The starting design is a 112-residue nanobody that sits against a mostly helical face of a recombinase family protein from Peribacillus.

Target: MLIKTVAIYNRISRDNNESEDVLLNHRTITKRLCESKSYKYKLYEEIESGGKFEERKVLLQLLKDIAQGLYDGLVVVELSRIARDNLYSQMIAKVLEENDVPIITPSRIFNLNDESDRFMFDVSLTFI

Starting nanobody: EVQLVESGGGLVQAGGSLRLSCVASGITLSDNLLAWYRQPPGNERDWVATIFLTVTLYADSVKGRFTVSRDNAKNTLYLQMNSLEPEDTATYYCWDDINKIWGQGTLVTVSS

The predicted pose of the binder on its target:
Amino acid sequence: MLIKTVAIYNRISRDNNESEDVLLNHRTITKRLCESKSYKYKLYEEIESGGKFEERKVLLQLLKDIAQGLYDGLVVVELSRIARDNLYSQMIAKVLEENDVPIITPSRIFNLNDESDRFMFDVSLTFI
Amino acid sequence: EVQLVESGGGLVQAGGSLRLSCVASGITLSDNLLAWYRQPPGNERDWVATIFLTVTLYADSVKGRFTVSRDNAKNTLYLQMNSLEPEDTATYYCWDDINKIWGQGTLVTVSS
């Protein structure tokens, strides 16, 4: 699979006392990864707070854009940044699988249609 | 005003079928993350099924028996329930995750 155009997803949580400095660091890491691979990219960034109506809106829009075929890959700092709850993570995995969109991290690329990569994704929810 | 209204509940014999409907007003359901939950008598609300885009997910207890679907033209979420068991007895609620809104519920009673 040739990867040319990707979405970057960065998420922090104020409930975990994460500051905007963490988001800025993650943005730098993911942009640097994309530049090193010559990926064209668009940023999707989310700050989770106590506000129920704004939580996850960016992620859901990203998934809609992926389902429309806009991206060849999804770039994150680490797997655990995609979702915290089991329901959202299962939905995200199915959207990515159905659209053949891999998850790209600084360490490696995960294809969720691969059983071992899917297991690694599922396990990442256990340690967050 | 934004509302979700469930209907289609009732009394049914074990092994029977029901189709629940959830009609939205004041919002459009298309593209929303939508779910069905149920609350058995005297218990907490349990997740049943979710639909988002083309993706459907089900609780293990209902897989193969229940089907969630959406009709965007009618602004309606459906839950088709087949092979009903007495433990499916509950008040069923629809949920819109974008707007964080519950419906008022529809009671399903499955007799043995």
């Amino acid at each position: 699979m040739l990867i040319k155009t990707v979405a970057i997803y960065n998420r922090i949580s104020r409930d975990n006392n994460e500051s905007e400095d963490v988001l800025l660091n993650h943005r730098t890491i993911t942009k640097r990864l994309c530049e090193s691979k010559s990926y064209k990219y668009k940023l999707y960034e989310e700050i989770e707070s106590g506000g129920k109506f704004e939580e996850r809106k960016v992620l859901l829009q990203l998934l809609k854009d992926i389902a429309q075929g806009l991206y060849d890959g999804l770039v994150v700092v680490e797997l655990s940044r995609i979702a915290r709850d089991n329901l959202y993570s299962q939905m995200i995995a199915k959207v990515l699988e159905e659209n053949d969109v891999p998850i790209i991290t600084p360490s490696r690329i995960f294809n969720l249609n691969d059983e071992s990569d899917r297991f690694m994704f599922d396990v990442s929810l256990t340690f967050i | 005003e934004v509302q979700l209204v469930e209907s289609g509940g009732g009394l049914v014999q074990a092994g029977g079928s029901l189709r629940l409907s959830c009609v939205a007003s004041g919002i459009t359901l298309s593209d929303n993350l939508l779910a069905w939950y149920r609350q058995p008598p005297g218990n907490e609300r349990d997740w049943v099924a979710t639909i988002f885009l083309t993706v459907t997910l089900y609780a293990d207890s209902v897989k193969g028996r229940f089907t969630v679907s959406r009709d965007n033209a009618k602004n309606t979420l459906y839950l088709q329930m087949n092979s009903l068991e007495p433990e499916d007895t509950a008040t069923y609620y629809c949920w819109d995750d974008i707007n964080k809104i519950w419906g008022q519920g529809t009671l399903v009673t499955v007799s043995s």

Structures and binding outcomes here are all computed, not measured. Residues are numbered sequentially along each chain, not by an antibody scheme.

CDR2 supplies much of the contact. Its F52 lies against the target's L60, L63, K64 and M91, its L57 rests on Q90, M91 and K94, and its T54 hydrogen-bonds to E98. CDR1 reaches the target's L60, K64, Y88 and M91, while CDR3 meets F53, L60 and Y88. Each step alters the nanobody and is compared with the current lead, the best design so far.

The first step changes D to W at position 31 in CDR1, with L to F at both 53 and 57 in CDR2. It is predicted to be damaging. In the lead, D31 and L53 lean on the target's K64. Three larger aromatic side chains may crowd the interface, but the variant has no reliable pose to check.

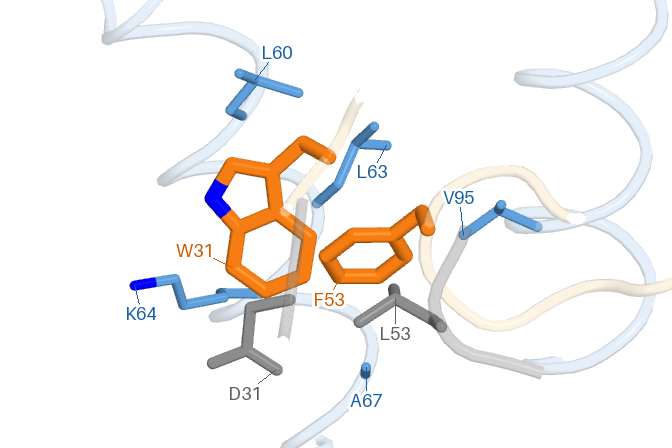
L to F at 53 and D to W at 31 near the target's L63, K64 and A67, with old side chains gray, new ones orange and target residues blue. These views use one predicted model apiece and draw its polar contacts as dashes; only those that persist from model to model count as bonds in the text.

Next come L to P at position 53, T to L at 56 and I to V at 98, giving an expected weaker binder. The original residues touch the target's K64, K94 and L60, respectively. Proline could strain CDR2, though the model cannot place this variant with confidence.

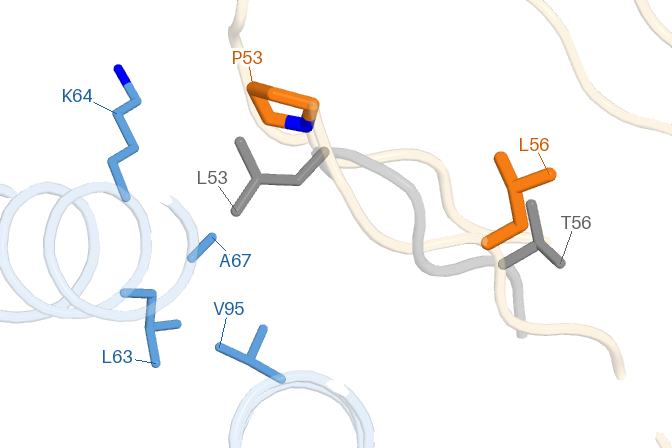
L to P at 53 and T to L at 56, with the target's L63, K64, A67 and V95.

Changing K to Q at position 100 in CDR3 is predicted to be advantageous. The lysine rests on the target's F53, whereas the neutral glutamine makes no lasting contact, so the contacts do not explain the gain. Q100 is carried forward.

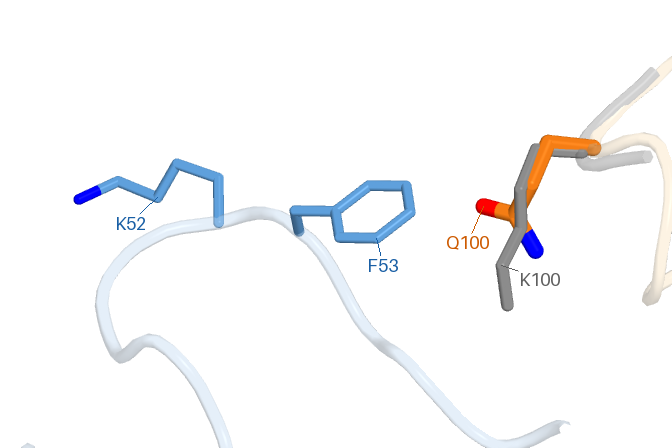
K to Q at 100, beside the target's K52 and F53.

With D to W at position 31 and L to V at 57, the nanobody is expected to be a much weaker binder. W31 only grazes the target's K64, where aspartate offered close contact and an opposite charge. V57 keeps the target's Q90 and M91 and also touches K94. The lost acid is a plausible cause, but neither change is tested alone.

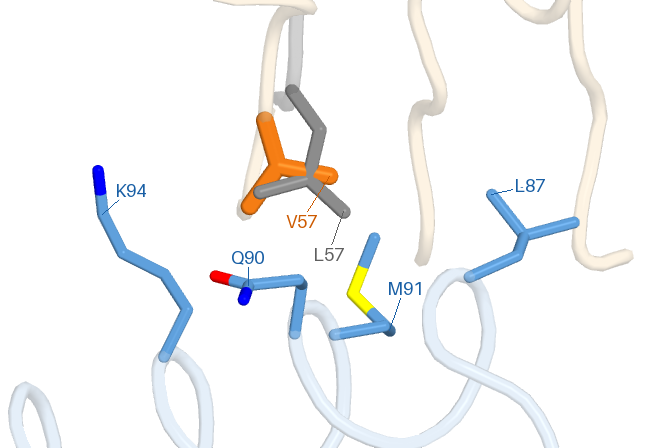
L to V at 57, with the target's L87, Q90, M91 and K94.

The next step combines L to A at position 33 in CDR1 with D to M at 97 and I to T at 98 in CDR3. A stronger binder is expected. A33 keeps the target's L60 but releases Y88. M97 trades a salt bridge with the target's R56 and a hydrogen bond to Y88 for packing against L87 and Y88, a greasy patch that plausibly suits methionine. T98 only brushes the target.

Elsewhere, the nanobody's R45 gains a backbone hydrogen bond to the target's K52, and its W95 settles on F53. All three changes join the current lead.

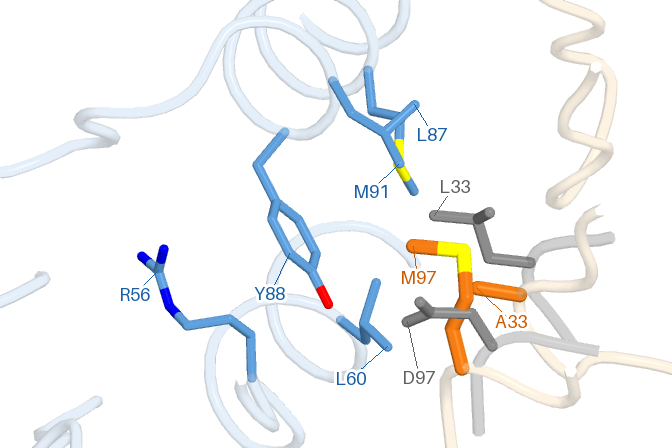
D to M at 97 and L to A at 33, among the target's R56, L60, L87, Y88 and M91.

Changing D to S at position 31, F to L at 52 and L to M at 57 is predicted to be damaging. Serine gives up the lead's salt bridge to the target's K64, and L52 loses the target's L60 and M91. M57 keeps the same partners as leucine, which points tentatively to the other two changes.

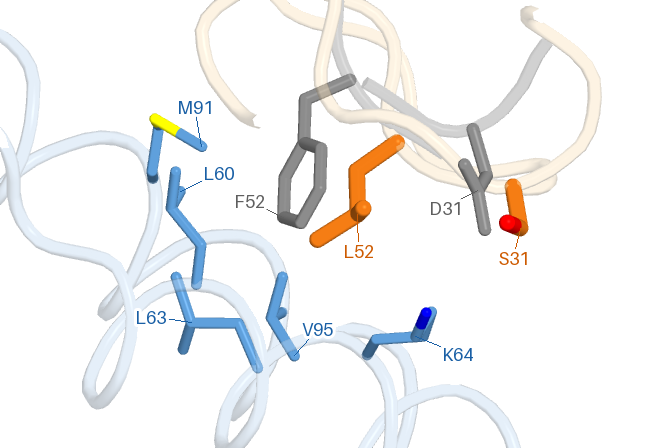
F to L at 52 and D to S at 31, with the target's L60, L63, K64 and M91.

Three CDR2 changes, T to N at position 50, L to S at 53 and L to E at 57, are predicted to be severely damaging. No dependable pose emerges. The old side chains cover the target's L87, K64 and the surface around M91, and more polar replacements probably cover them poorly.

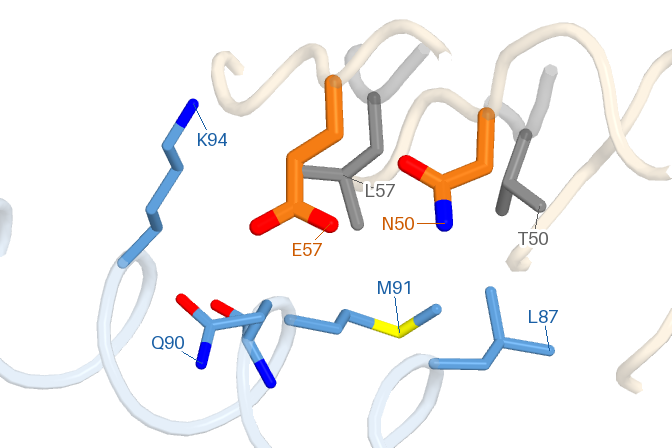
L to E at 57 and T to N at 50, near the target's L87, Q90, M91 and K94.

A to N at position 33 with Q to L at 100 yields an expected weaker binder. The larger, polar N33 loses the target's L60, while L100 sets a hydrocarbon against the target's acidic E54 and E55. The nanobody also loses its D31 salt bridge to K64 and its T54 hydrogen bond to E98.

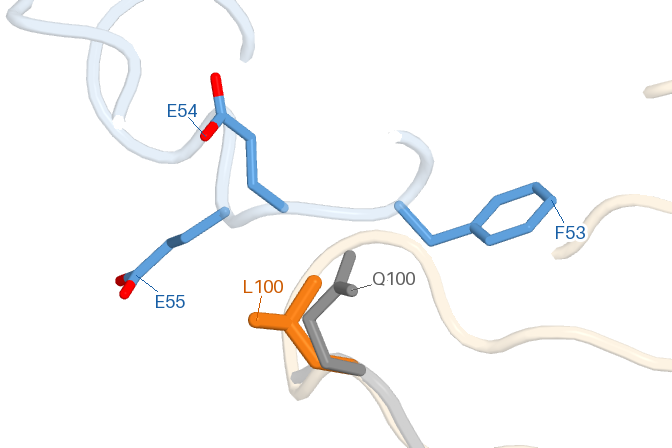
Q to L at 100, beside the target's F53, E54 and E55.

Pairing F to L at position 52 with W to R at 95 in CDR3 is predicted to be damaging. L52 holds the target's L63 and M91 but not L60 or K64, and R95 hardly reaches the target's F53, on which tryptophan rests. Broad aromatic rings probably cover these surfaces better, though the two effects cannot be separated.

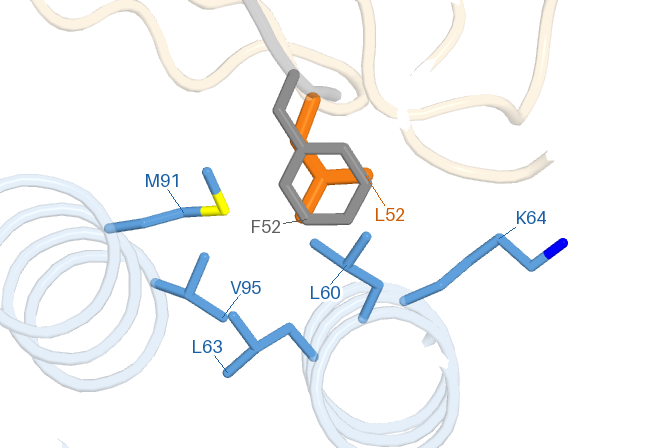
F to L at 52, with the target's L60, L63, K64, M91 and V95.

A far weaker binder is expected from F to S at position 52, V to L at 55 and L to R at 57. The variant has no trustworthy pose. Serine removes the ring that spans the target's L60 and M91, and arginine would bring positive charge near the K94 touched by the lead's V55 and L57.

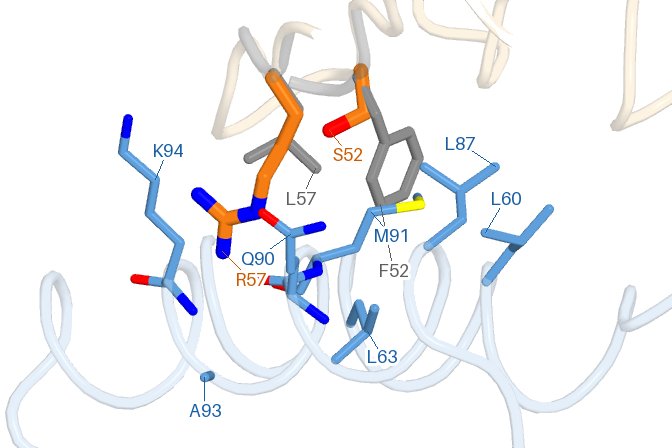
L to R at 57 and F to S at 52, laid onto the earlier design's pose near the target's L60, L63, M91 and K94.

Changing F to Q at position 52, V to I at 55 and Q to D at 100 is predicted to be highly damaging. Q52 hydrogen-bonds to the backbone of the target's L60 but keeps only M91 as a packing partner. I55 adds the target's V95, while D100 sits near the like-charged E55. Lost hydrophobic cover and repulsion may both contribute.

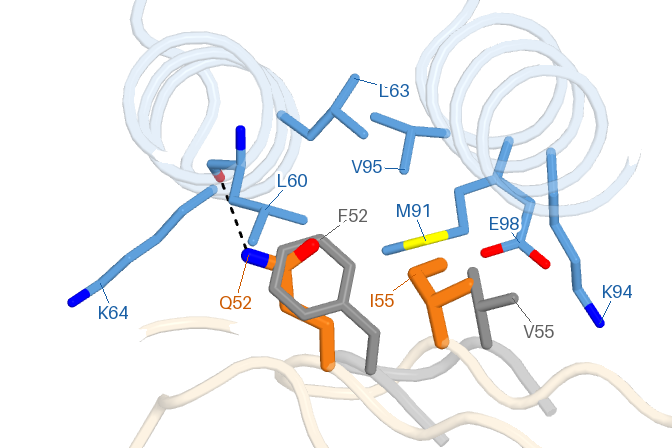
F to Q at 52 and V to I at 55, with the target's L60, M91, K94 and V95.

N to L at position 32 in CDR1 and T to L at 56 in CDR2 together make an expected stronger binder. Neither leucine touches the target consistently, and the old residues scarcely do. The nanobody's T50 and M97 both gain contact with the target's M91, so the benefit may come indirectly through loop shape. Both changes enter the current lead.

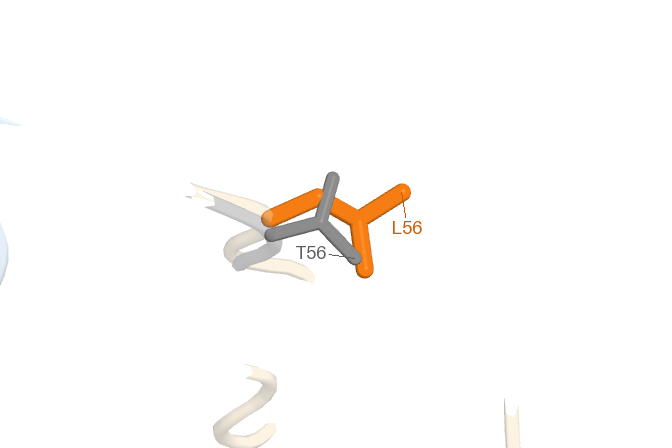
T to L at 56, with no target residue close enough to be drawn.

On its own, V to S at position 55 is predicted to be damaging. Serine still touches the target's K94, but offers less nonpolar surface to its hydrocarbon stem. Farther away, the nanobody's E44 and R45 lose their salt bridge and hydrogen bond to the target's K52, suggesting a shift in how it sits.

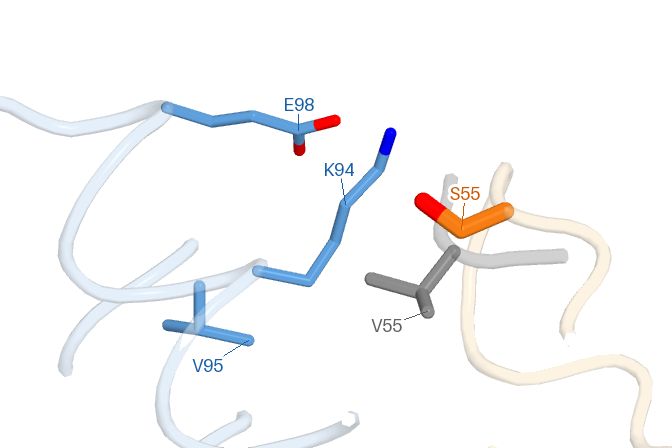
V to S at 55, near the target's K94, V95 and E98.

Changing M to Q at position 97 and T to I at 98 gives an expected weaker binder. Q97 hydrogen-bonds to the target's Y88 and the backbone of E55, but leaves L87 and M91. I98 makes firmer contact with the target's K57 and L60. These additions apparently do not make up for the lost hydrophobic packing.

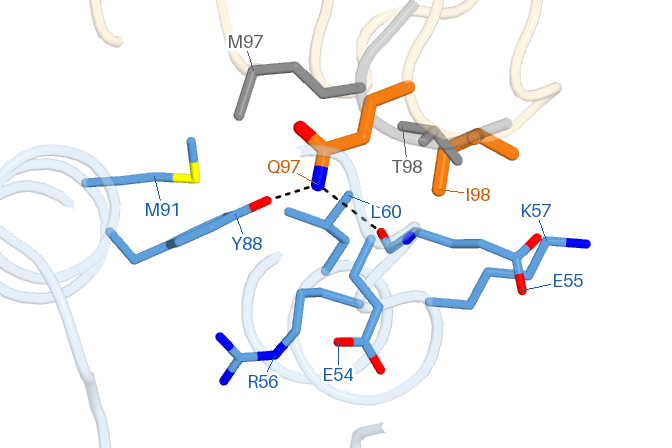
M to Q at 97 and T to I at 98, among the target's E55, K57, L60, Y88 and M91.

A to L at position 33 restores the starting residue and is predicted to be very damaging. Leucine touches more of the target, adding Y88 and M91 to L60, yet the nanobody's T50 loses L87 and M91 and its L57 loses K94. With M97 already on this patch, the extra bulk may keep neighbouring residues from seating.

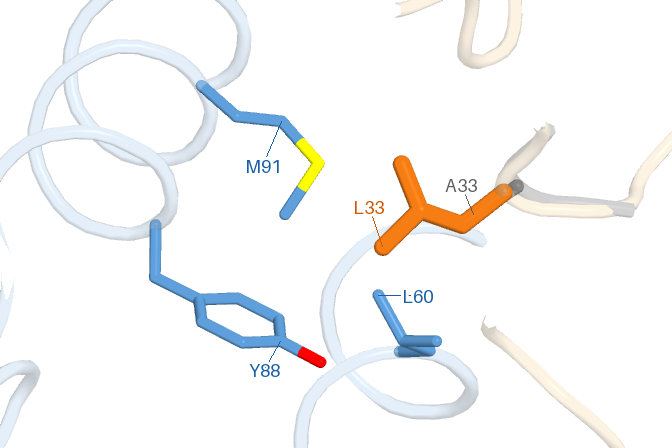
A to L at 33, with the target's L60, Y88 and M91.

With L to R at position 57 alone, the nanobody is expected to be a much weaker binder. Leucine's fit against the target's Q90, M91 and K94 gives way to an uncertain pose. A long, positive side chain probably suits neither the nonpolar M91 nor the like-charged K94.

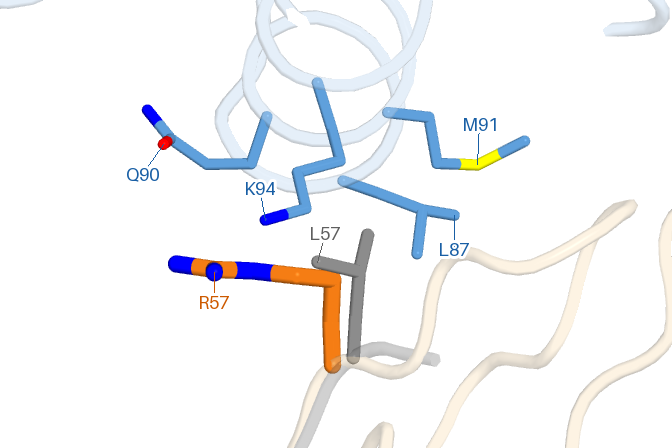
L to R at 57, with the target's L87, Q90, M91 and K94.

The best design overall carries L32, A33, L56, M97, T98 and Q100. It is expected to be a far stronger binder than the start, with moderate confidence in its modelled interface.

Final nanobody: EVQLVESGGGLVQAGGSLRLSCVASGITLSDLALAWYRQPPGNERDWVATIFLTVLLYADSVKGRFTVSRDNAKNTLYLQMNSLEPEDTATYYCWDMTNQIWGQGTLVTVSS

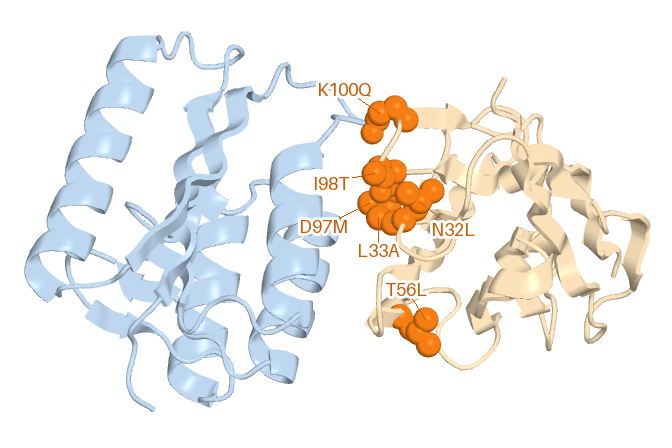
The whole final complex, with the target pale blue, the nanobody pale orange and side chains that differ from the start as orange spheres.

For this target, the predictions favor hydrophobic cover over L60, L63, L87, Y88 and M91, supplied by the nanobody's aromatic F52, flexible M97 and aliphatic L57. Single changes give the clearest preferences: alanine over leucine at 33, valine over serine at 55, leucine over arginine at 57 and glutamine over lysine at 100.

Around that core, the favored design pairs its D31 with the target's K64, T54 with E98, and E44 and R45 with K52, while Y37, W95 and W102 gather on the target's F53. The predictions argue against bulk at 33 and positive charge at 57. Less directly, because these changes come in groups, they discourage losing the ring at 52, making 97 polar or placing an acid beside the target's E55.